# Mutational analysis of a minibinder against 5-hydroxyisourate hydrolase

The target is 5-hydroxyisourate hydrolase from Pseudomonadota.

Target sequence: MAVLTSHLLNGVDGSHAGHVGITLEQIDDDGTRRPVLDTRTDAGGRLSAEVEVDGAGSYEMVIASGDYFNDFDLPEAGVQFLTEIVIRFRMPDPAGRYHIPVIMAPHNFSCWWGN

Starting binder sequence: MSDLRVIELENDKVPFVFVMESNLSKETAIRNAELALRHVKKEYGLSEEEFEELLEAFKEKLKKL

The two are predicted to dock like this:
């Protein structure tokens, strides 16, 4: 089992982004998609999940940032540009740990990753 | 027309990417990147000097956009 972790932060005010929807799909070599995870961050904006991983597969994590910011009282200069954030990556070690934090905002995001 | 711009920071300890709408103000981009890099500093045990180097690299790449 691999361990996938993340921490979502609100780039507008620096707070933790709690209860944000996250899905993960496995994408096989032939393009077939298999759902792996459908969850939400906890109240502290964190995800920690054990996932069964094919080391040769690709994975796509979708973060529902648009839904999160819809409930946030923003000084709106217009419509949110980003409705979701999608990160596609590999997990070549099926027993590895993968940490992919994201700071999300309506018009930008940042991501980093490490061991 | 709006498009996306990307700033990547090259660092041996931690890869970092920042994605922004082309119309995002420089001030907002710097504020958000600093916030992110403070979390990177804490998570990976970077020194203040290492953090400042990453932030300055971000600002330099931002000027070139």
């Amino acid at each position: 089992m691999a361990v996938l972790t993340s921490h979502l932060l609100n780039g507008v005010d620096g707070s933790h982004a709690g209860h944000v929807g996250i899905t993960l799909e496995q994408i096989d070599d032939d393009g077939t998609r298999r759902p792996v995870l459908d969850t939400r961050t906890d109240a502290g904006g964190r995800l920690s999940a054990e996932v069964e991983v094919d080391g040769a597969g690709s994975y796509e994590m979708v973060i529902a940032s648009g839904d999160y910011f819809n409930d946030f009282d923003l000084p709106e200069a217009g419509v949110q540009f980003l409705t979701e954030i999608v990160i596609r990556f590999r997990m070549p070690d099926p027993a590895g740990r993968y940490h992919i934090p994201v700071i999300m905002a309506p018009h930008n995001f940042s991501c980093w990753w490490g061991n | 027309m709006s498009d996306l711009r990307v700033i990547e920071l090259e660092n041996d300890k931690v890869p970092f990417v920042f994605v922004m709408e082309s119309n995002l103000s420089k001030e907002t981009a710097i504020r958000n990147a600093e916030l992110a890099l403070r979390h990177v500093k804490k998570e990976y045990g970077l020194s203040e000097e290492e953090f400042e180097e990453l932030l300055e690299a971000f600002k330099e790449k931002l000027k070139k956009l």

All binding outcomes are computed from predicted structures, and nothing is measured.

(1) With N32L/E43T introduced, the predicted affinity of the binder for the target falls. Both positions lie in the binder's first helix, where N32 hydrogen-bonds to target N108 and E43 to target W112. Leucine has no polar side-chain group and threonine has less reach than glutamate, but the variant cannot be placed reliably on the target, and neither mutation can be singled out. The starting sequence remains the working design.

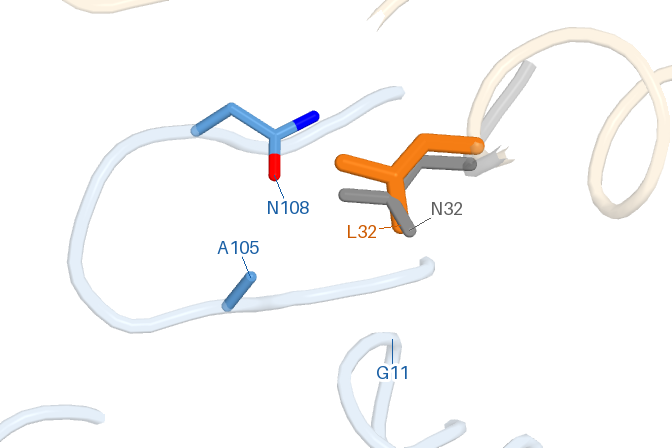
N32L near target G11, A105 and N108, with the old side chain in gray, the new one in orange and target residues in blue. Only one of the repeated predictions is pictured each time, with dashes for its possible hydrogen bonds; a bond that most other predictions lack is treated as absent in the text.

(2) Consider L35F/A36S. Relative to the working design, predicted affinity is raised. In the first helix, F35 keeps the leucine's contacts with target G14 and I103 and also reaches target L9. S36 trades the alanine's packing against target I103 and W112 for a hydrogen bond to target S110, while binder S2 gains contact with target F81. Fuller coverage of a nonpolar patch and a well-placed hydroxyl may each contribute. Both mutations are carried forward.

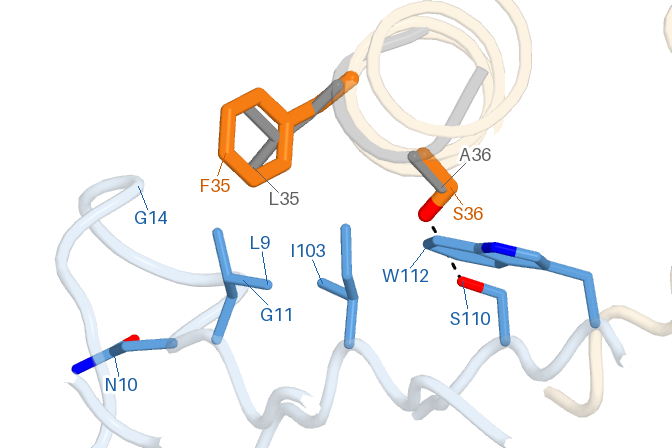
L35F/A36S with target L9, G14, I103, S110 and W112.

(3) For the M20N variant, predicted affinity falls sharply. M20, in the binder's second strand, only grazes target H107 and N108, yet its replacement leaves no dependable binding arrangement. Such light contacts do not explain the loss. Methionine may instead support the binder's own fold, a role for which polar asparagine is poorly suited. M20 is retained.

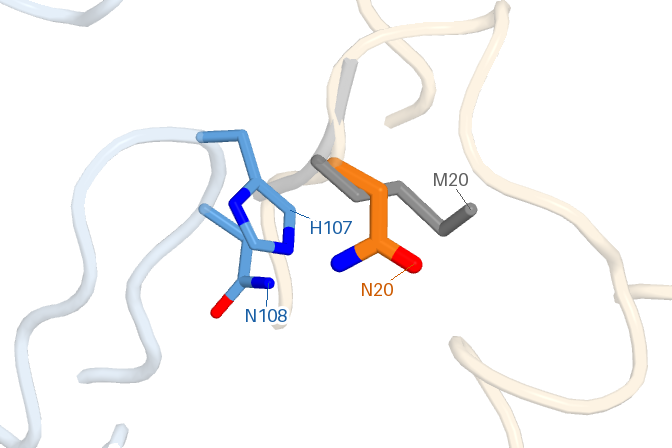
M20N beside target H107 and N108.

(4) With S2D/L4A introduced, modelled affinity drops. S2 in the binder's N-terminal loop and L4 in its first strand both rest against target F81, and neither replacement maintains a target contact. Uncovering this aromatic ring is a plausible cost, since alanine is short and aspartate favors water, although their separate effects are unknown. The working design is unchanged.

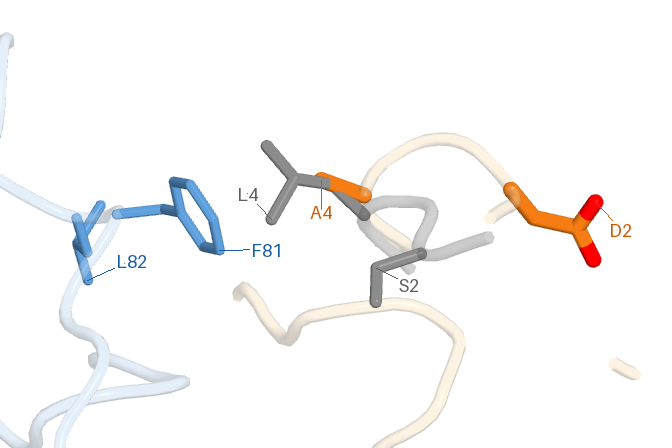
S2D/L4A near target F81 and L82.

(5) Consider V17F/V19L. Expected affinity is greatly lowered relative to the working design. The binder's second strand pairs with a target strand, V17 making backbone hydrogen bonding and packing contacts with target C111, and V19 doing the same with target F109. With both side chains enlarged, the binder's placement becomes uncertain. Compact, β-branched valine may suit this pairing better at one or both sites, and both valines stay.

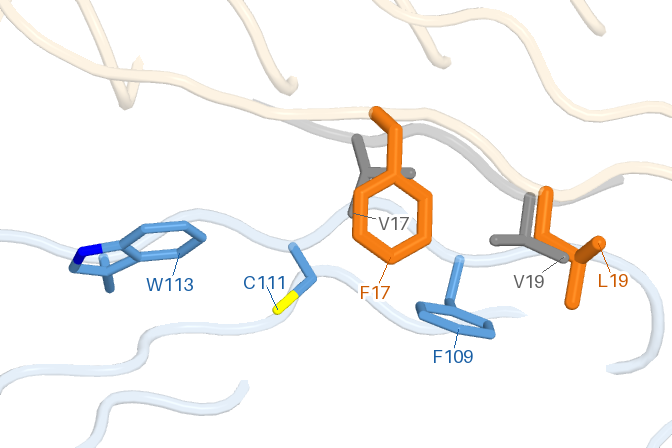
V17F/V19L with target F109, C111 and W113.

(6) For the V17A variant, predicted affinity falls steeply. V17 pairs with the backbone of target C111 and packs against that residue, whereas the alanine variant yields no reliable complex. Alanine has the same backbone groups but less nonpolar surface and a weaker preference for strands, which suggests that the valine side chain helps hold the pairing together. The mutation is discarded.

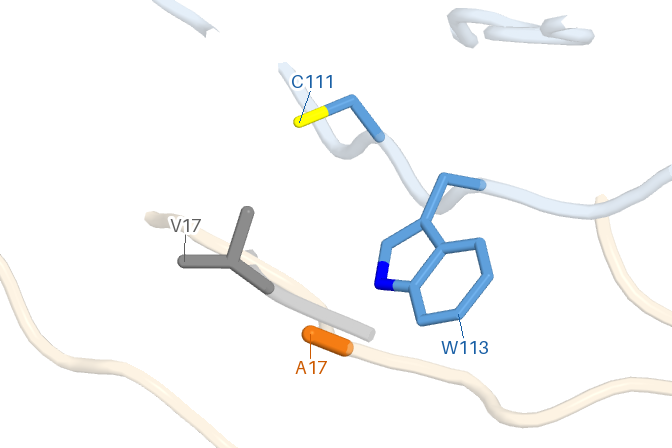
V17A beside target C111 and W113.

(7) With P15N introduced, predicted affinity rises substantially. At the start of the binder's second strand, N15 preserves the proline's backbone hydrogen bonding and packing with target W113 and adds a hydrogen bond to target N115. Binder N11 and K13 also gain backbone hydrogen bonds with that residue, although binder F18 loses contact with target S110. Replacing the rigid proline ring with a polar amide probably lets this turn settle around the target's C-terminus. P15N joins the working design.

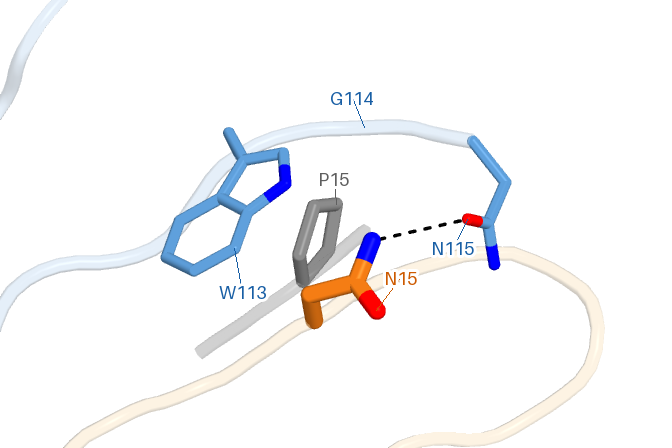
P15N with target W113, G114 and N115.

(8) Consider H39N. Relative to the working design, computed affinity is raised. In the first helix, H39 lies against target L9, I103 and W112, while the smaller asparagine keeps only the tryptophan contact in this model. The contacts alone do not account for the gain, though a compact amide may fit more easily beside the large indole ring. The mutation is kept.

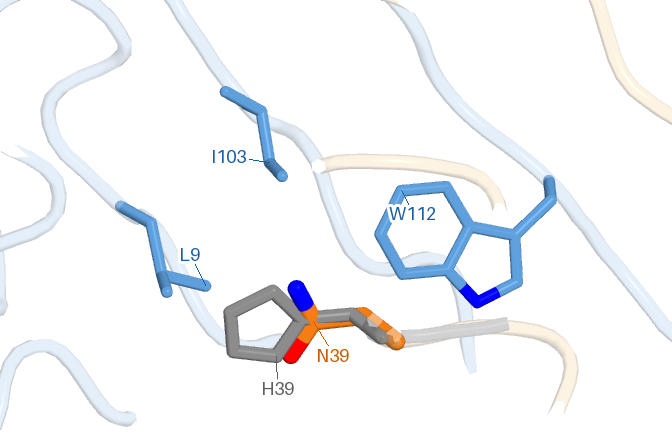
H39N among target L9, I103 and W112.

(9) For the S2I variant, predicted affinity declines. In the working design, the loop residue S2 now only brushes target F81, and isoleucine packs against it more fully. A nonpolar side chain on an aromatic ring would ordinarily be favorable, so the added contact leaves the decline unexplained. Serine is retained.

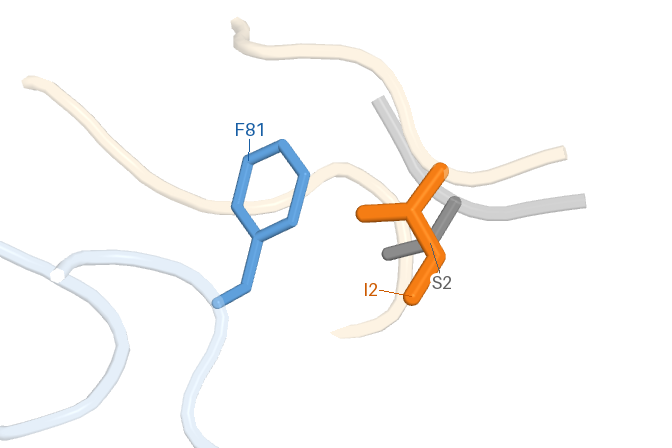
S2I beside target F81.

(10) With N11R/V40W introduced, modelled affinity falls. N11, in the first strand, has a backbone hydrogen bond with target N115 that R11 does not sustain. In the first helix, W40 meets target W112 as valine does. Elsewhere, binder N32 loses its hydrogen bond to target N108 and binder Y44 its packing against target G114, while binder F18 regains target S110. The bulky tryptophan may displace the helix, but its effect cannot be separated from that of N11R. Neither is adopted.

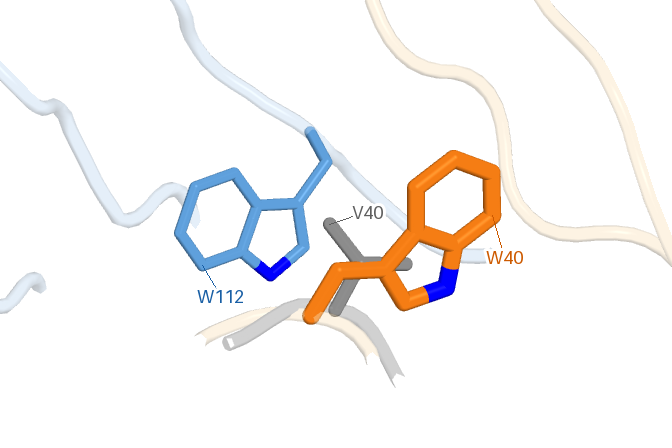
V40W beside target W112.

(11) Consider K63A. Predicted affinity is neither appreciably raised nor lowered. This position lies in the binder's second helix, and neither lysine nor alanine makes a lasting contact with the target, consistent with a charge that matters little to the interface. The working design keeps K63.

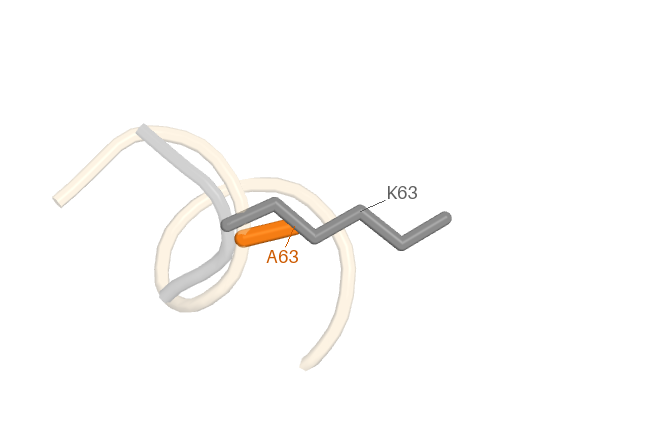
K63A, with no target residue close enough to be drawn.

(12) For the M20G/Y44E variant, expected affinity falls. G20 keeps the methionine's marginal contact with target H107 and N108. In the first helix, Y44 packs against target W112 and G114 and hydrogen-bonds to the latter's backbone. E44 retains only the tryptophan packing, and binder E43 loses its hydrogen bond to target W112. These losses, or a second strand loosened by flexible glycine, could be responsible. Both mutations are dropped.

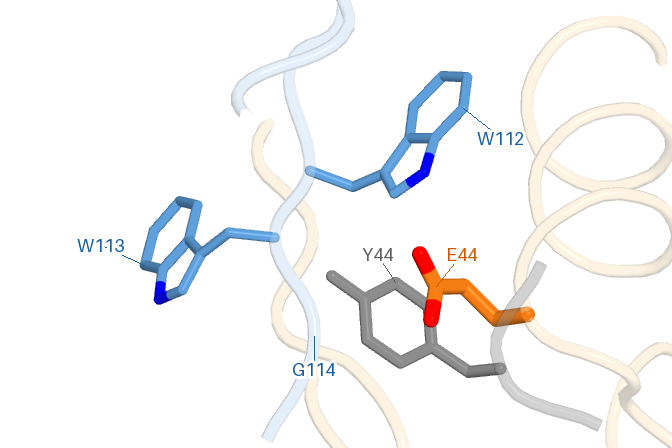
Y44E with target W112, W113 and G114.

(13) With N23T introduced, predicted affinity holds about steady. The position sits in the loop after the binder's second strand, where neither residue consistently touches the target. Exchanging one small polar side chain for another appears to matter little here, and N23 stays.

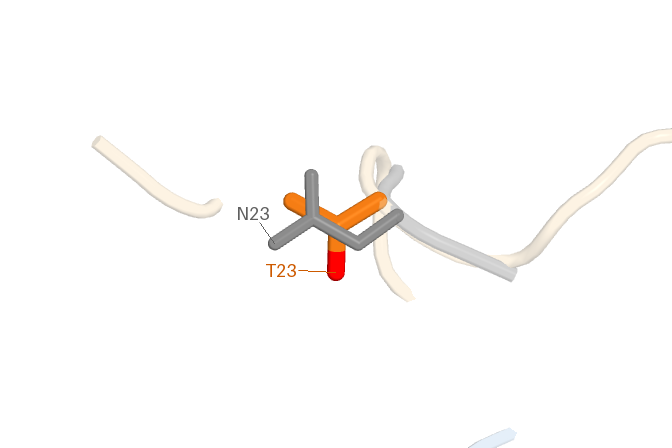
N23T, with no target residue near enough to be shown.

(14) Consider D12P/N32A. Relative to the working design, predicted affinity is raised. In the loop between the binder's strands, D12 scarcely reaches target N115, whereas P12 forms a backbone hydrogen bond with it. In the first helix, A32 gives up the asparagine's hydrogen bond and packing with target N108, leaving only a faint contact. Proline may fix the turn in a useful shape, and alanine may stabilize the helix, but their shares are unresolved. Both enter the working design.

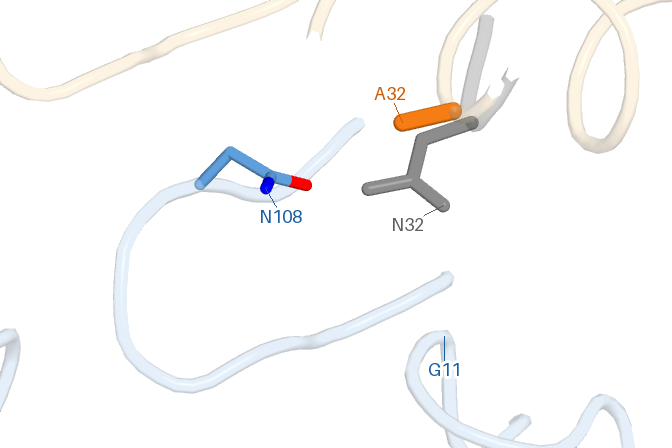
N32A near target G11 and N108.

(15) For the N23T/Y44E variant, computed affinity stays roughly level. Binder position 23 still makes no stable target contact. E44 keeps the packing against target W112 but loses both of the tyrosine's interactions with target G114, and binder E43 again loses its bond to target W112. These contacts appear dispensable, which points toward M20G as the liability in variant 12, although the working design has since changed. Neither mutation is carried forward.

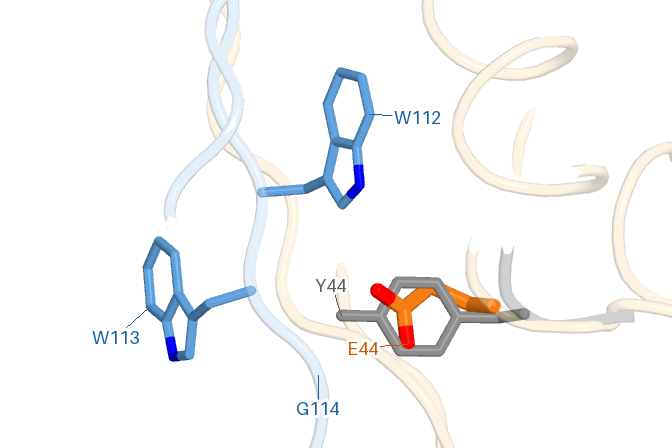
Y44E beside target W112, W113 and G114.

(16) With S2I introduced into the current working design, predicted affinity falls. This time neither serine nor isoleucine holds a contact with the target, so the interface offers no direct explanation. Together with variant 9, the result shows isoleucine to be disfavored at this N-terminal position whether or not it reaches target F81. S2 remains.

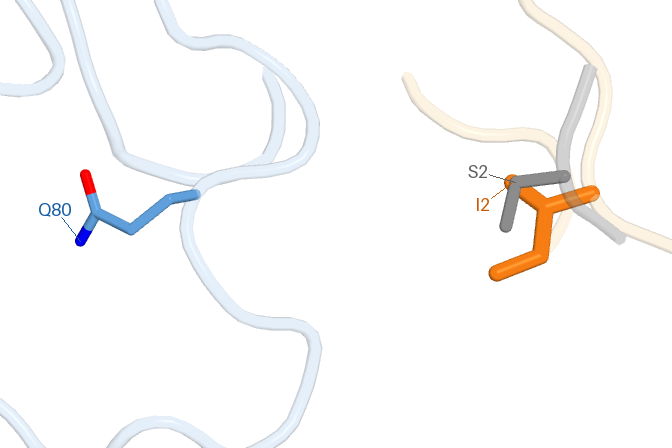
S2I near target Q80.

(17) Consider V17F/E43I. Modelled affinity is lowered by a wide margin. Binder V17 now packs against target W113 while pairing with the backbone of target C111, and F17 preserves both interactions. Binder E43 hydrogen-bonds to target H99 and W112, whereas I43 only lies against the tryptophan. Losing these polar bonds may be costly, and the earlier results at binder position 17 also cast suspicion on the larger ring, but neither effect is isolated. The pair is rejected.

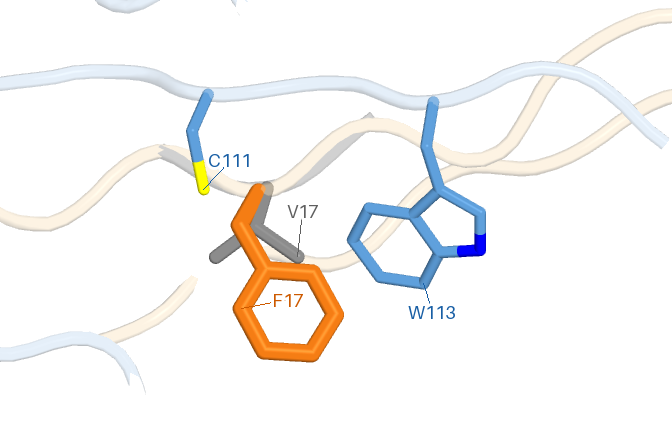
V17F with target C111 and W113.

(18) For the F16H/E21K variant, predicted affinity stays about level. In the second strand, H16 keeps the phenylalanine's contact with target W112 but not with target S110. K21 loses the glutamate's side-chain hydrogen bond to target H107 while retaining the backbone pairing with it and the packing against target F81 and H107. Binder D3 gains contact with target F81, and binder N39 loses one it has acquired with target I103. A retained ring and a long side chain may preserve what matters, despite the charge reversal. The working design is unchanged.

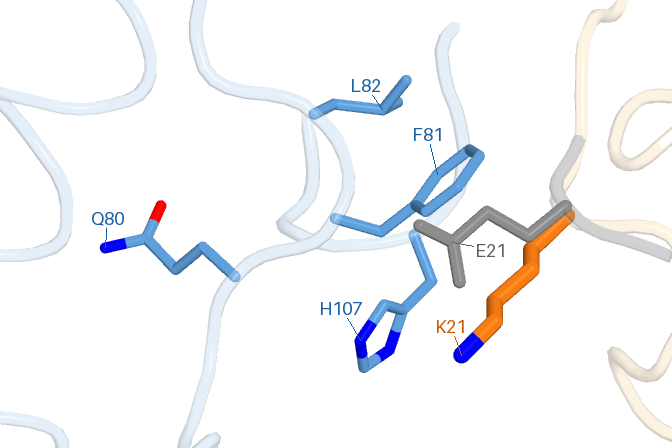
E21K among target Q80, F81, L82 and H107.

(19) With E43S/Y44E introduced, expected affinity is essentially unchanged. In the first helix, S43 loses the glutamate's hydrogen bond to target H99, and E44 loses the tyrosine's contacts with target G114. Both new residues, however, pack against and hydrogen-bond to target W112. Polar contact with this tryptophan may offset the losses. The mutations are not adopted.

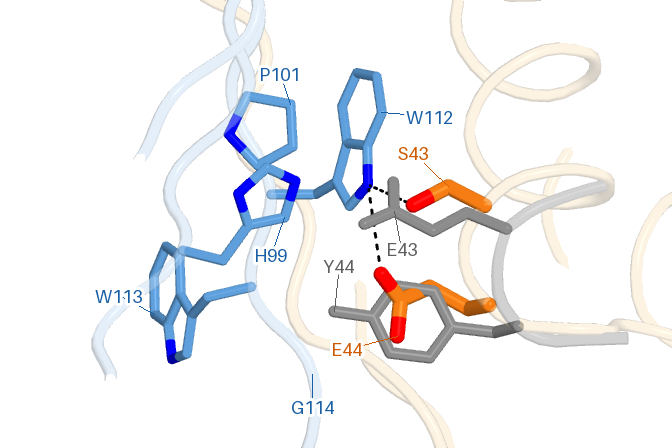
E43S/Y44E with target H99, P101, W112, W113 and G114.

The best design overall carries D12P/P15N/N32A/L35F/A36S/H39N. Its predicted affinity is far higher than that of the starting binder, and its interface is modelled with confidence.

Final binder sequence: MSDLRVIELENPKVNFVFVMESNLSKETAIRAAEFSLRNVKKEYGLSEEEFEELLEAFKEKLKKL

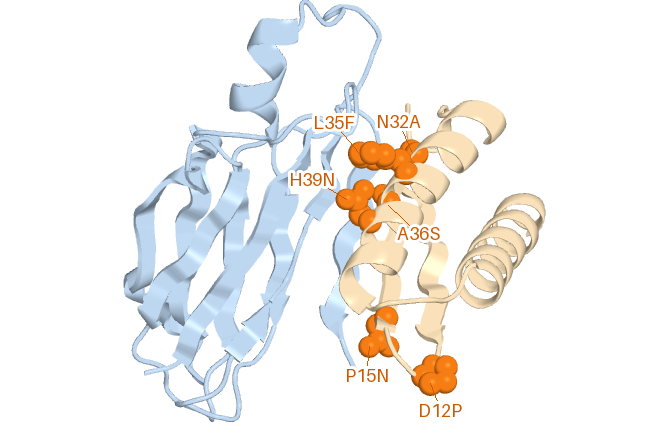
The final complex, with the target in pale blue, the binder in pale orange and the side chains that differ from the start as orange spheres.

The predictions favor a binder that pairs a strand with the target's C-terminal strand. Backbone hydrogen bonds join binder positions 15, 17, 19 and 21 to target W113, C111, F109 and H107, respectively. Valine is preferred at binder position 17, where every variant with a smaller or larger residue fares far worse. It also serves at position 19, which is not tested alone. Binder positions 16 and 21 accept another ring and another long, charged side chain. The preceding turn is best arranged around target N115, with asparagine at binder position 15 giving the clearest single gain and proline at 12 favored together with alanine at 32.

On the binder's first helix, the predictions favor an aromatic residue at 35 over target L9, G14 and I103, combined with a small hydroxyl at 36 for target S110. Around target W112, they favor compact binder residues at 39 and 40, namely asparagine and valine, and tolerate either glutamate or serine at 43 as a hydrogen-bonding partner. Tyrosine at binder position 44 appears replaceable.

The binder changes to avoid are asparagine and probably glycine in place of M20, isoleucine at position 2, and the S2D/L4A pair that gives up contacts with target F81. Added nonpolar bulk at binder positions 32, 40 and 43 is also associated with weaker predicted binding, though each is seen only alongside a second mutation.